Side-chain substitutions at the interface between a nanobody and an HPt domain

The surface that this nanobody covers on its target, an HPt domain-containing protein from Ferruginibacter, is built mostly from helices and mixes hydrophobic side chains with serines and charged groups. All structures and binding outcomes described here are computational predictions, and none comes from an experiment.

Target sequence: MYEAPITIDLSYLYSLTGGDKTFEHMLLTSTVMEVDIMVSGLKAAWESEEPAGIRKYAHSLVSVSAIAGMQQVEGWSRIIDQDFADGKFHPELTELVDNIIASWPAAKSQLEAVIADATSEAGISD

Starting nanobody: QVQLVESGGGLVQPGRSLRLSCAASGYTFRPVFMAWYRQAPGKQRELVASIVLSGDTNYADSVKGRFTISRDNGKNTVYLQMNSLKPEDTAVYYCNVDGRDYWGQGTQVTVSS

Folding the sequences together gives this model.
């Protein structure tokens, strides 16, 4: 499978959590779960050519991509969100949608590895 | 447009309680993360409490056992129940959704004897 890798930079997430490792793990885990849902929803809305659904998922991806350190996904999602504000289907943006969808599996694996390396059940439970 | 409106602040005596609320309009999904931050004069903004979609919560050590964060699953609304207030809790309180750079005006909490 051909994928376009993206860079993940978690410095923003760390600035939000202020060094609280329990919060970092909690936020990363929840963020990965939400991106997974939103990418699936974007894909389904795109295939159905539903402008309101496409904008809804693109808009939500803006914020959650920033948390996940995926600035490229954030940027692509902002363009989709802006251009779908008129409520019309914009098929010229298919490359941006495809980039978001194609980049997520590898990015998810990278984030899951970060979660696993940082995880201690005693540190989270304590 | 995403708009955050904090409310429920006020001037109270030490040991009393306040309940803050924050409504986020224009945000179409349930936030993954909602939080309360506070900023006292001359200090950096600090995280007070956070809650993720699963319901898991985290608190700053200085407020553990006194403050409770909650969220309404049917609304984009987050609450902060503040019990046993101390003068050190005096600050402007801000809510945040998903770590985004969207901030309301905040709500002033002043705890003074």
């Amino acid at each position: 499978m051909y994928e376009a890798p993206i860079t993940i930079d978690l410095s923003y997430l760390y600035s939000l959590t202020g060094g609280d490792k329990t919060f970092e793990h909690m936020l990363l885990t929840s963020t990965v779960m939400e991106v997974d849902i939103m990418v699936s929803g974007l894909k389904a809305a795109w295939e159905s050519e539903e402008p309101a659904g496409i904008r809804k998922y693109a808009h939500s991806l803006v914020s959650v991509s920033a948390i996940a350190g995926m600035q490229q996904v954030e940027g692509w999602s902002r363009i989709i969100d802006q251009d779908f504000a008129d409520g019309k289907f914009h098929p010229e943006l298919t490359e941006l949608v495809d980039n978001i969808i194609a980049s997520w599996p590898a990015a998810k694996s990278q984030l899951e590895a970060v979660i696993a390396d940082a995880t201690s059940e005693a540190g989270i439970s304590d | 447009q995403v708009q955050l409106v904090e409310s429920g602040g006020g001037l109270v005596q030490p040991g009393r309680s306040l309940r803050l609320s924050c409504a986020a309009s224009g945000y179409t999904f349930r936030p993954v993360f909602m939080a309360w931050y506070r900023q006292a004069p001359g200090k950096q903004r600090e995280l007070v409490a956070s809650i993720v979609l699963s319901g898991d919560t985290n608190y700053a050590d200085s407020v553990k056992g006194r403050f409770t964060i909650s969220r309404d699953n049917g609304k984009n609304t987050v609450y902060l129940q503040m019990n046993s207030l101390k003068p050190e809790d005096t600050a402007v309180y801000y809510c945040n959704v998903d770590g985004r750079d969207y901030w309301g005006q905040g709500t002033q909490v002043t705890v003074s004897s």

Residues are numbered sequentially along each chain, without an antibody numbering scheme. Initially, the binder's CDR2 and nearby framework cover target F23 and M26, CDR1 stretches from that patch to target S60, and CDR3 lies against target Y12, S63 and I67. Each step makes two substitutions in the best design so far.

Following V52Q and N58R, the complex is predicted to be less stable. Binder V52 originally rests on target M26 and S30, while binder N58 touches target F23 and M26 and hydrogen bonds to D20. Arginine could in principle pair with that aspartate, but the variant cannot be placed reliably, so its contacts are unknown.

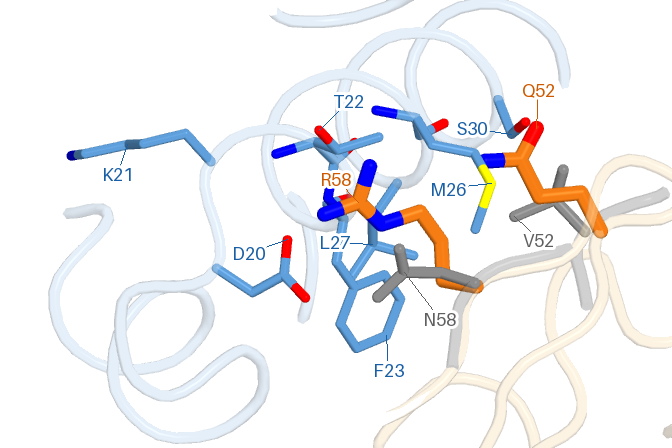
V52Q and N58R laid onto the earlier pose near target D20, F23, M26 and S30, with old side chains gray, new ones orange and target residues blue. Here and below, any dashes link polar atoms that lie close in one sampled model; the text goes by what most predictions agree on, which may be fewer bonds.

Relative to the starting design, the P31Y and V32P variant is expected to bind worse. Binder P31 has no lasting contact, whereas V32 lies against target S30 and E34. Moving a proline along CDR1 may distort its backbone, although no dependable structure is available to show this.

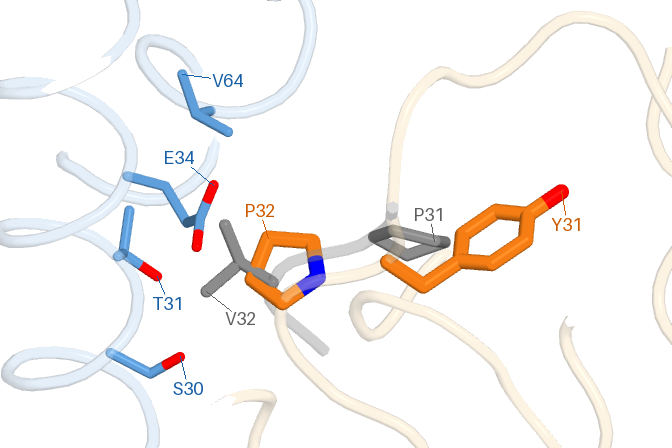
P31Y and V32P beside target S30, T31, E34 and V64.

D98Y with R100Y likely disfavors complex formation, according to the model. Binder D98 touches target I67, and binder R100 meets target S63 close to the similarly charged target R78. Tyrosine would remove that repulsion, but two rings may be difficult to accommodate here. Their placement is unresolved.

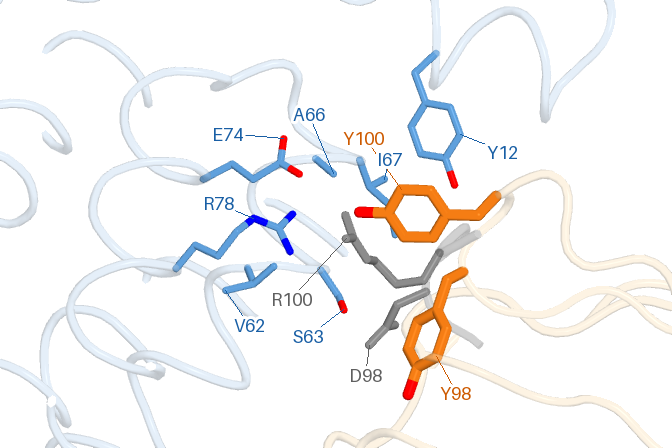
D98Y and R100Y near target Y12, S63, I67 and R78.

Given Y27A and F33R, the model expects diminished binding. Binder Y27 only grazes target S63, but binder F33 sits on target F23 and L27. Burying a charge against these nonpolar residues is a plausible cost, though the variant has no clear binding geometry to support the idea.

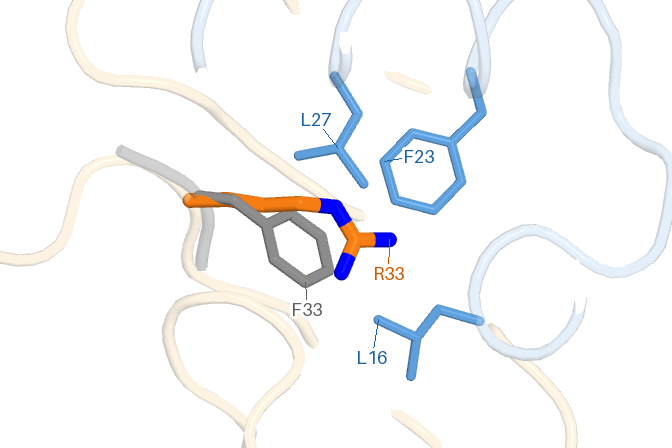
F33R laid onto the earlier pose beside target L16, F23 and L27.

With F29I and F33G, computed affinity declines relative to the starting design. Binder F29 initially contacts target M38, K56, Y57 and S60. Both aromatic rings are removed, and glycine leaves no side chain to cover target F23 and L27. The resulting pose is uncertain, and neither loss can be singled out.

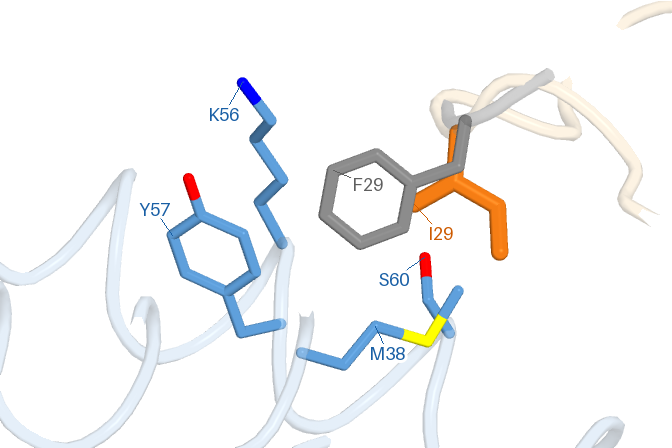
F29I laid onto the earlier pose among target M38, K56, Y57 and S60.

Following F33W and S50D, the modelled complex is less stable. Both original binder residues touch target F23. A larger ring and a carboxylate could bring crowding and an unpaired charge to this hydrophobic patch, but the prediction settles on no trustworthy arrangement.

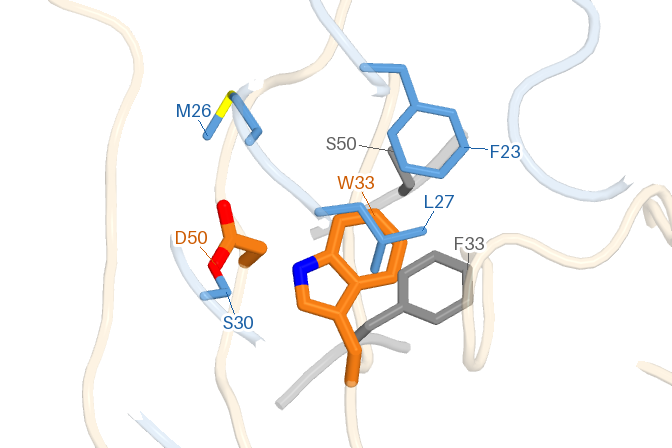
F33W and S50D facing target F23, M26, L27 and S30.

Compared with the starting design, V52N with D98H is predicted to bind worse. Asparagine puts a polar amide where valine meets target M26, and histidine puts a ring where aspartate meets target I67. The new contacts cannot be established, and the starting nanobody remains the best design so far.

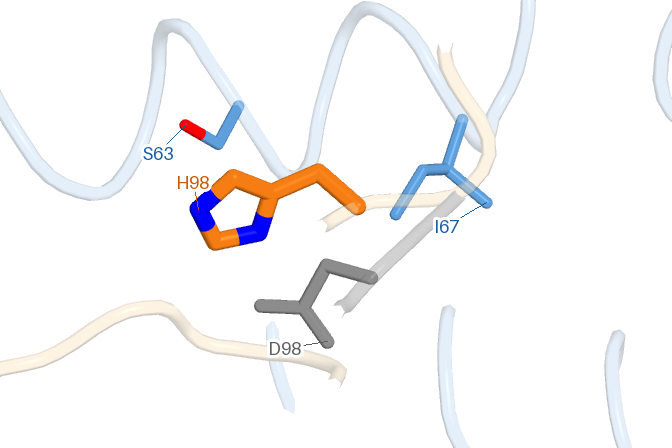
D98H beside target S63 and I67.

T57S with R100I is predicted to favor complex formation. Binder residue 57 only brushes target M26 before and after. Binder I100 gives up arginine's contact with target S63 and just reaches Y12, but it also removes a positive charge near target R78. Relief of repulsion is a reasonable inference, although the substitutions are not tested separately. Both are carried forward.

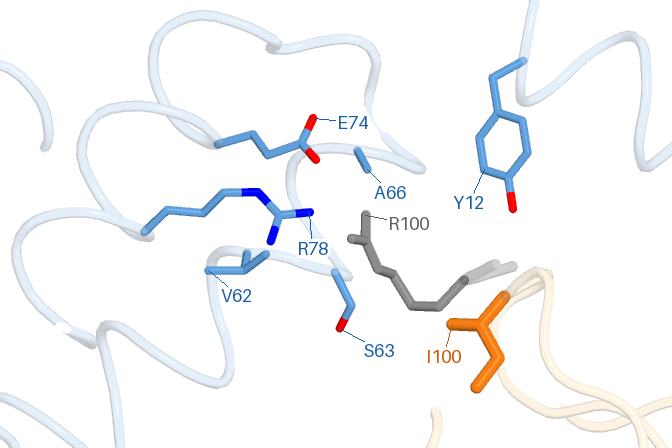
R100I near target Y12, S63 and R78.

Given S50M and V52Q, the model expects weaker binding than for the best design so far. Binder M50 extends serine's contact with target F23 to M26 and L27, and binder Q52 keeps valine's partners while adding a hydrogen bond to target S30. However, binder D56 leaves target M26, and binder N58 loses its hydrogen bond to target D20. The longer side chains may gain contact at their neighbors' expense, and neither is kept.

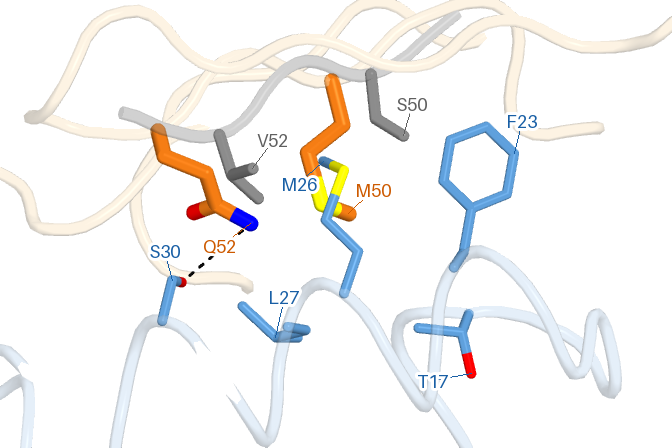
S50M and V52Q against target F23, M26, L27 and S30.

With F33L and I100A, computed affinity improves over the best design so far. Binder F33, which by now reaches target L16, F23, L27 and I67, gives way to a leucine touching only F23 and L27. Binder residue 100 still just skims target Y12. Elsewhere, binder T28 meets target H59 and binder D98 hydrogen bonds to target S63, while binder L47 leaves target F23 and the N58 bond to target D20 is lost. Smaller side chains may let the loops settle differently. Both substitutions are retained.

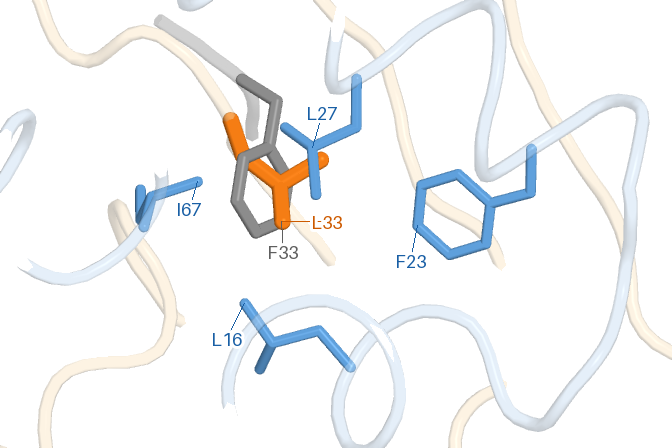
F33L beside target L16, F23, L27 and I67.

Following Y27F and L33F, the complex is predicted to be much less stable. Binder Y27 at this stage hydrogen bonds to target S63, whereas phenylalanine, lacking the hydroxyl, finds no steady partner. Binder F33 regains target L16 and I67, but binder T28 and V32 lose target H59 and S30, respectively. The broader hydrophobic contact apparently fails to offset the changes along CDR1, and the pair is discarded.

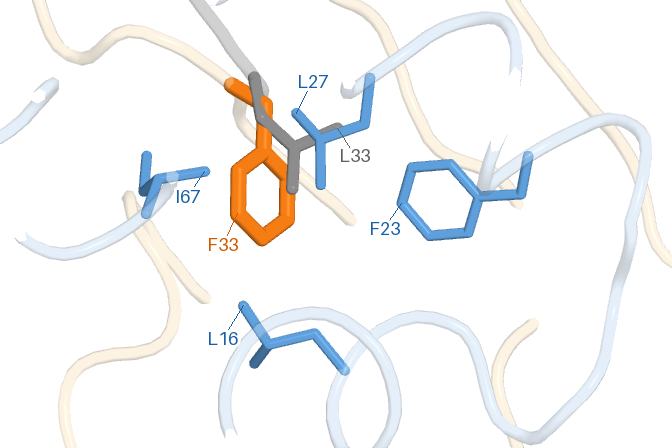
L33F among target L16, F23, L27 and I67.

Relative to the best design so far, T28I with F29S is expected to bind far better. Local contact actually shrinks: binder I28 touches target H59 more lightly than threonine does, and binder S29 keeps target S60 but loses M38. Meanwhile, binder Y27 exchanges its hydrogen bond with target S63 for bonds to R55 and D81, and lies against H59. Removing the bulky ring may allow this rearrangement, though isoleucine could also contribute. Both are carried forward.

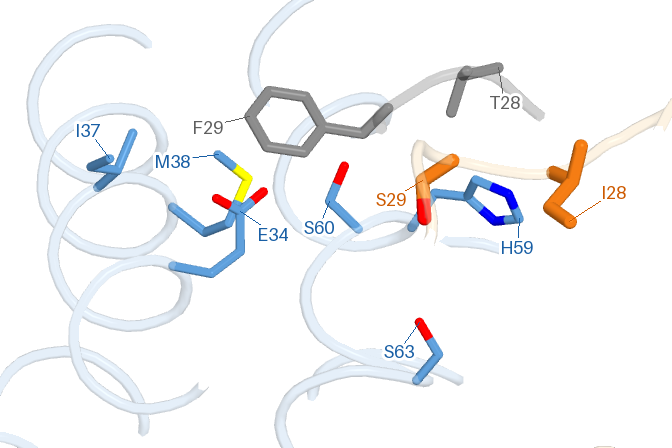
T28I and F29S near target M38, H59, S60 and S63.

L53R with D98W is predicted to strongly disfavor complex formation. Binder L53 rests against target E34, a potential partner for arginine. Binder D98 hydrogen bonds to target S63, touches I67 and makes a backbone hydrogen bond with Y12. Tryptophan may be too large for this site, but no reliable pose emerges to locate the problem.

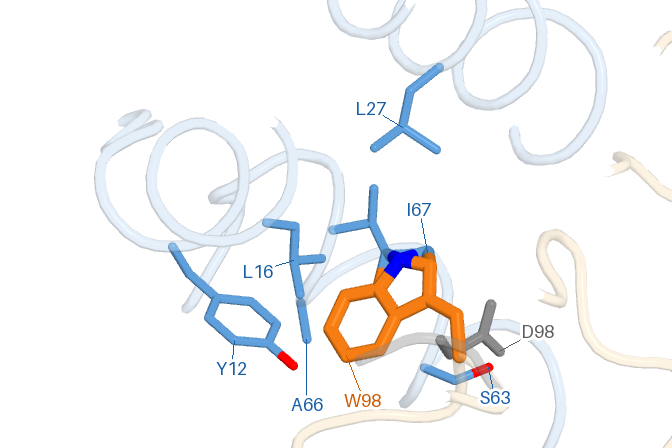
D98W near target Y12, L16, S63 and I67.

Given L33F and V52I, the model expects greatly diminished binding. Phenylalanine adds contact with target L16, while binder residue 52 keeps target M26 and L27 but trades S30 for F23. Farther away, binder Y27 loses its bonds to target R55 and D81, and binder V32 leaves target V64. Extra bulk over the hydrophobic patch may shift the nanobody enough to disturb CDR1.

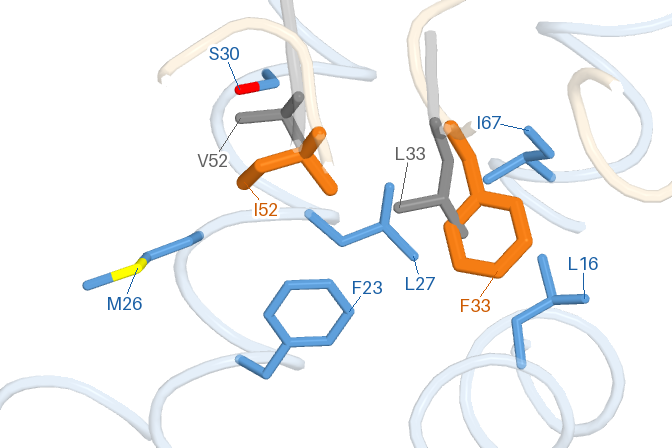
L33F and V52I facing target L16, F23, M26, L27 and S30.

With V52L and L53T, computed affinity falls far below that of the best design so far. Like isoleucine, leucine at binder position 52 reaches target F23 in place of S30. Threonine fails to maintain the contact of binder L53 with target E34. Binder V32, L47 and N58 also lose target S30, F23 and M26, respectively, suggesting a poorer fit well beyond the substituted pair.

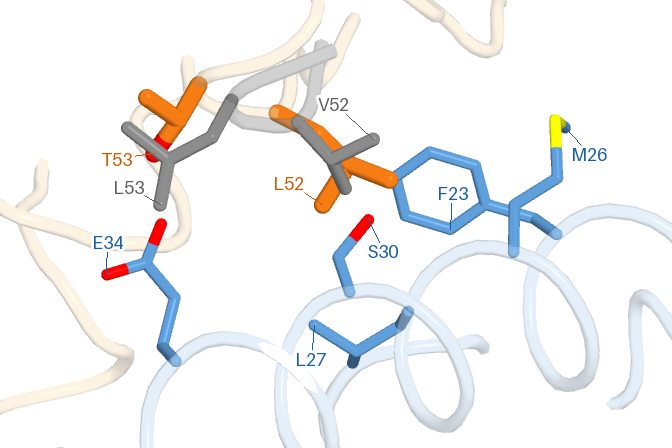
V52L and L53T beside target F23, M26, L27, S30 and E34.

Following I28F and S54T, the modelled complex is far less stable. Binder F28 lies against target K56 and H59, where isoleucine only grazes H59, and binder T54 brushes target S30, where serine has no steady contact. Binder Y27, however, leaves target R55, H59 and D81 and returns to S63. The new ring may compete with the tyrosine for space on the histidine.

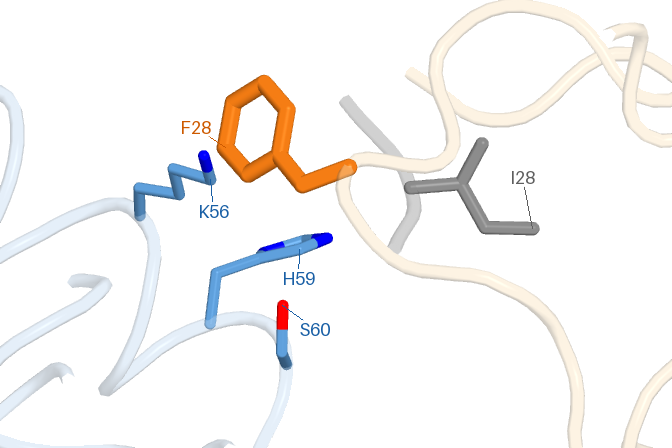
I28F near target K56, H59 and S60, with the old binder laid onto the new pose.

Relative to the best design so far, I51L with D98S is predicted to bind far worse. Binder residue 51 has no persistent target contact in either form. Binder S98 loses the hydrogen bonds of D98 to target Y12 and S63 and only skims S63 and I67. The bonds from binder Y27 to target R55 and D81 also disappear. Serine may be too short to hold CDR3 in place, although an internal effect of I51L cannot be excluded.

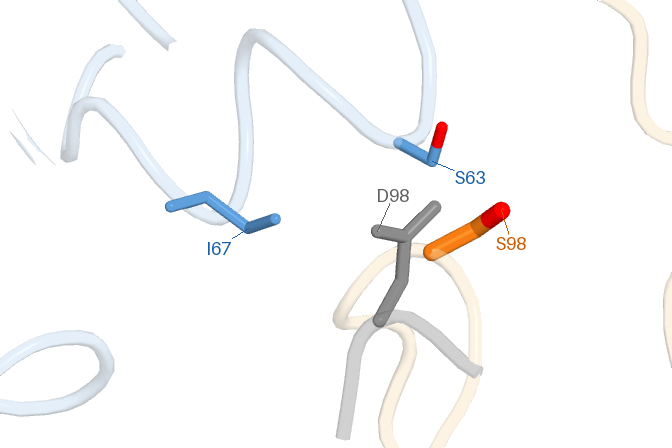
D98S beside target S63 and I67.

The best design overall is the one reached with T28I and F29S, which also carries F33L, T57S and R100A, the last by way of isoleucine. It is predicted to bind far better than the starting nanobody, and its interface is modelled with confidence.

Final nanobody: QVQLVESGGGLVQPGRSLRLSCAASGYISRPVLMAWYRQAPGKQRELVASIVLSGDSNYADSVKGRFTISRDNGKNTVYLQMNSLKPEDTAVYYCNVDGADYWGQGTQVTVSS

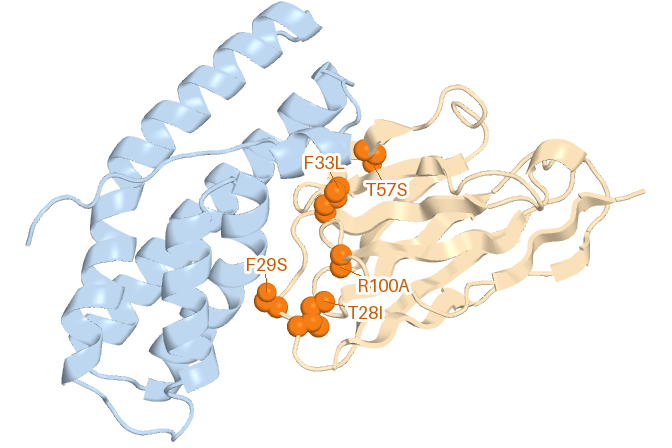
The whole final complex, with the target pale blue, the binder pale orange and side chains that differ from the start as orange spheres.

The predictions favor a binder with polar anchors and hydrophobic side chains of moderate size. In CDR1, binder Y27 offers a ring to target H59 and hydrogen bonds to R55 and D81, an arrangement that appears with binder I28 and the small S29. In CDR3, binder D98 engages target S63 and I67, while backbone hydrogen bonds link binder residues 98 and 99 to target Y12. Binder L33 and V52 cover the patch of target F23, M26 and L27, supported by binder L47, S50, D56 and N58. Target E34 forms a salt bridge with binder R30 and is flanked by binder V32 and L53.

The same predictions argue against aromatic bulk at binder positions 28, 29 and 33, larger or polar replacements for V52, and replacement of D98. At binder position 100, a small neutral residue appears preferable to a positive charge near target R78. Because the substitutions come in pairs, these preferences remain inferences. Together they suggest that added local contact on this surface is of little value when it displaces hydrogen bonds elsewhere in the interface.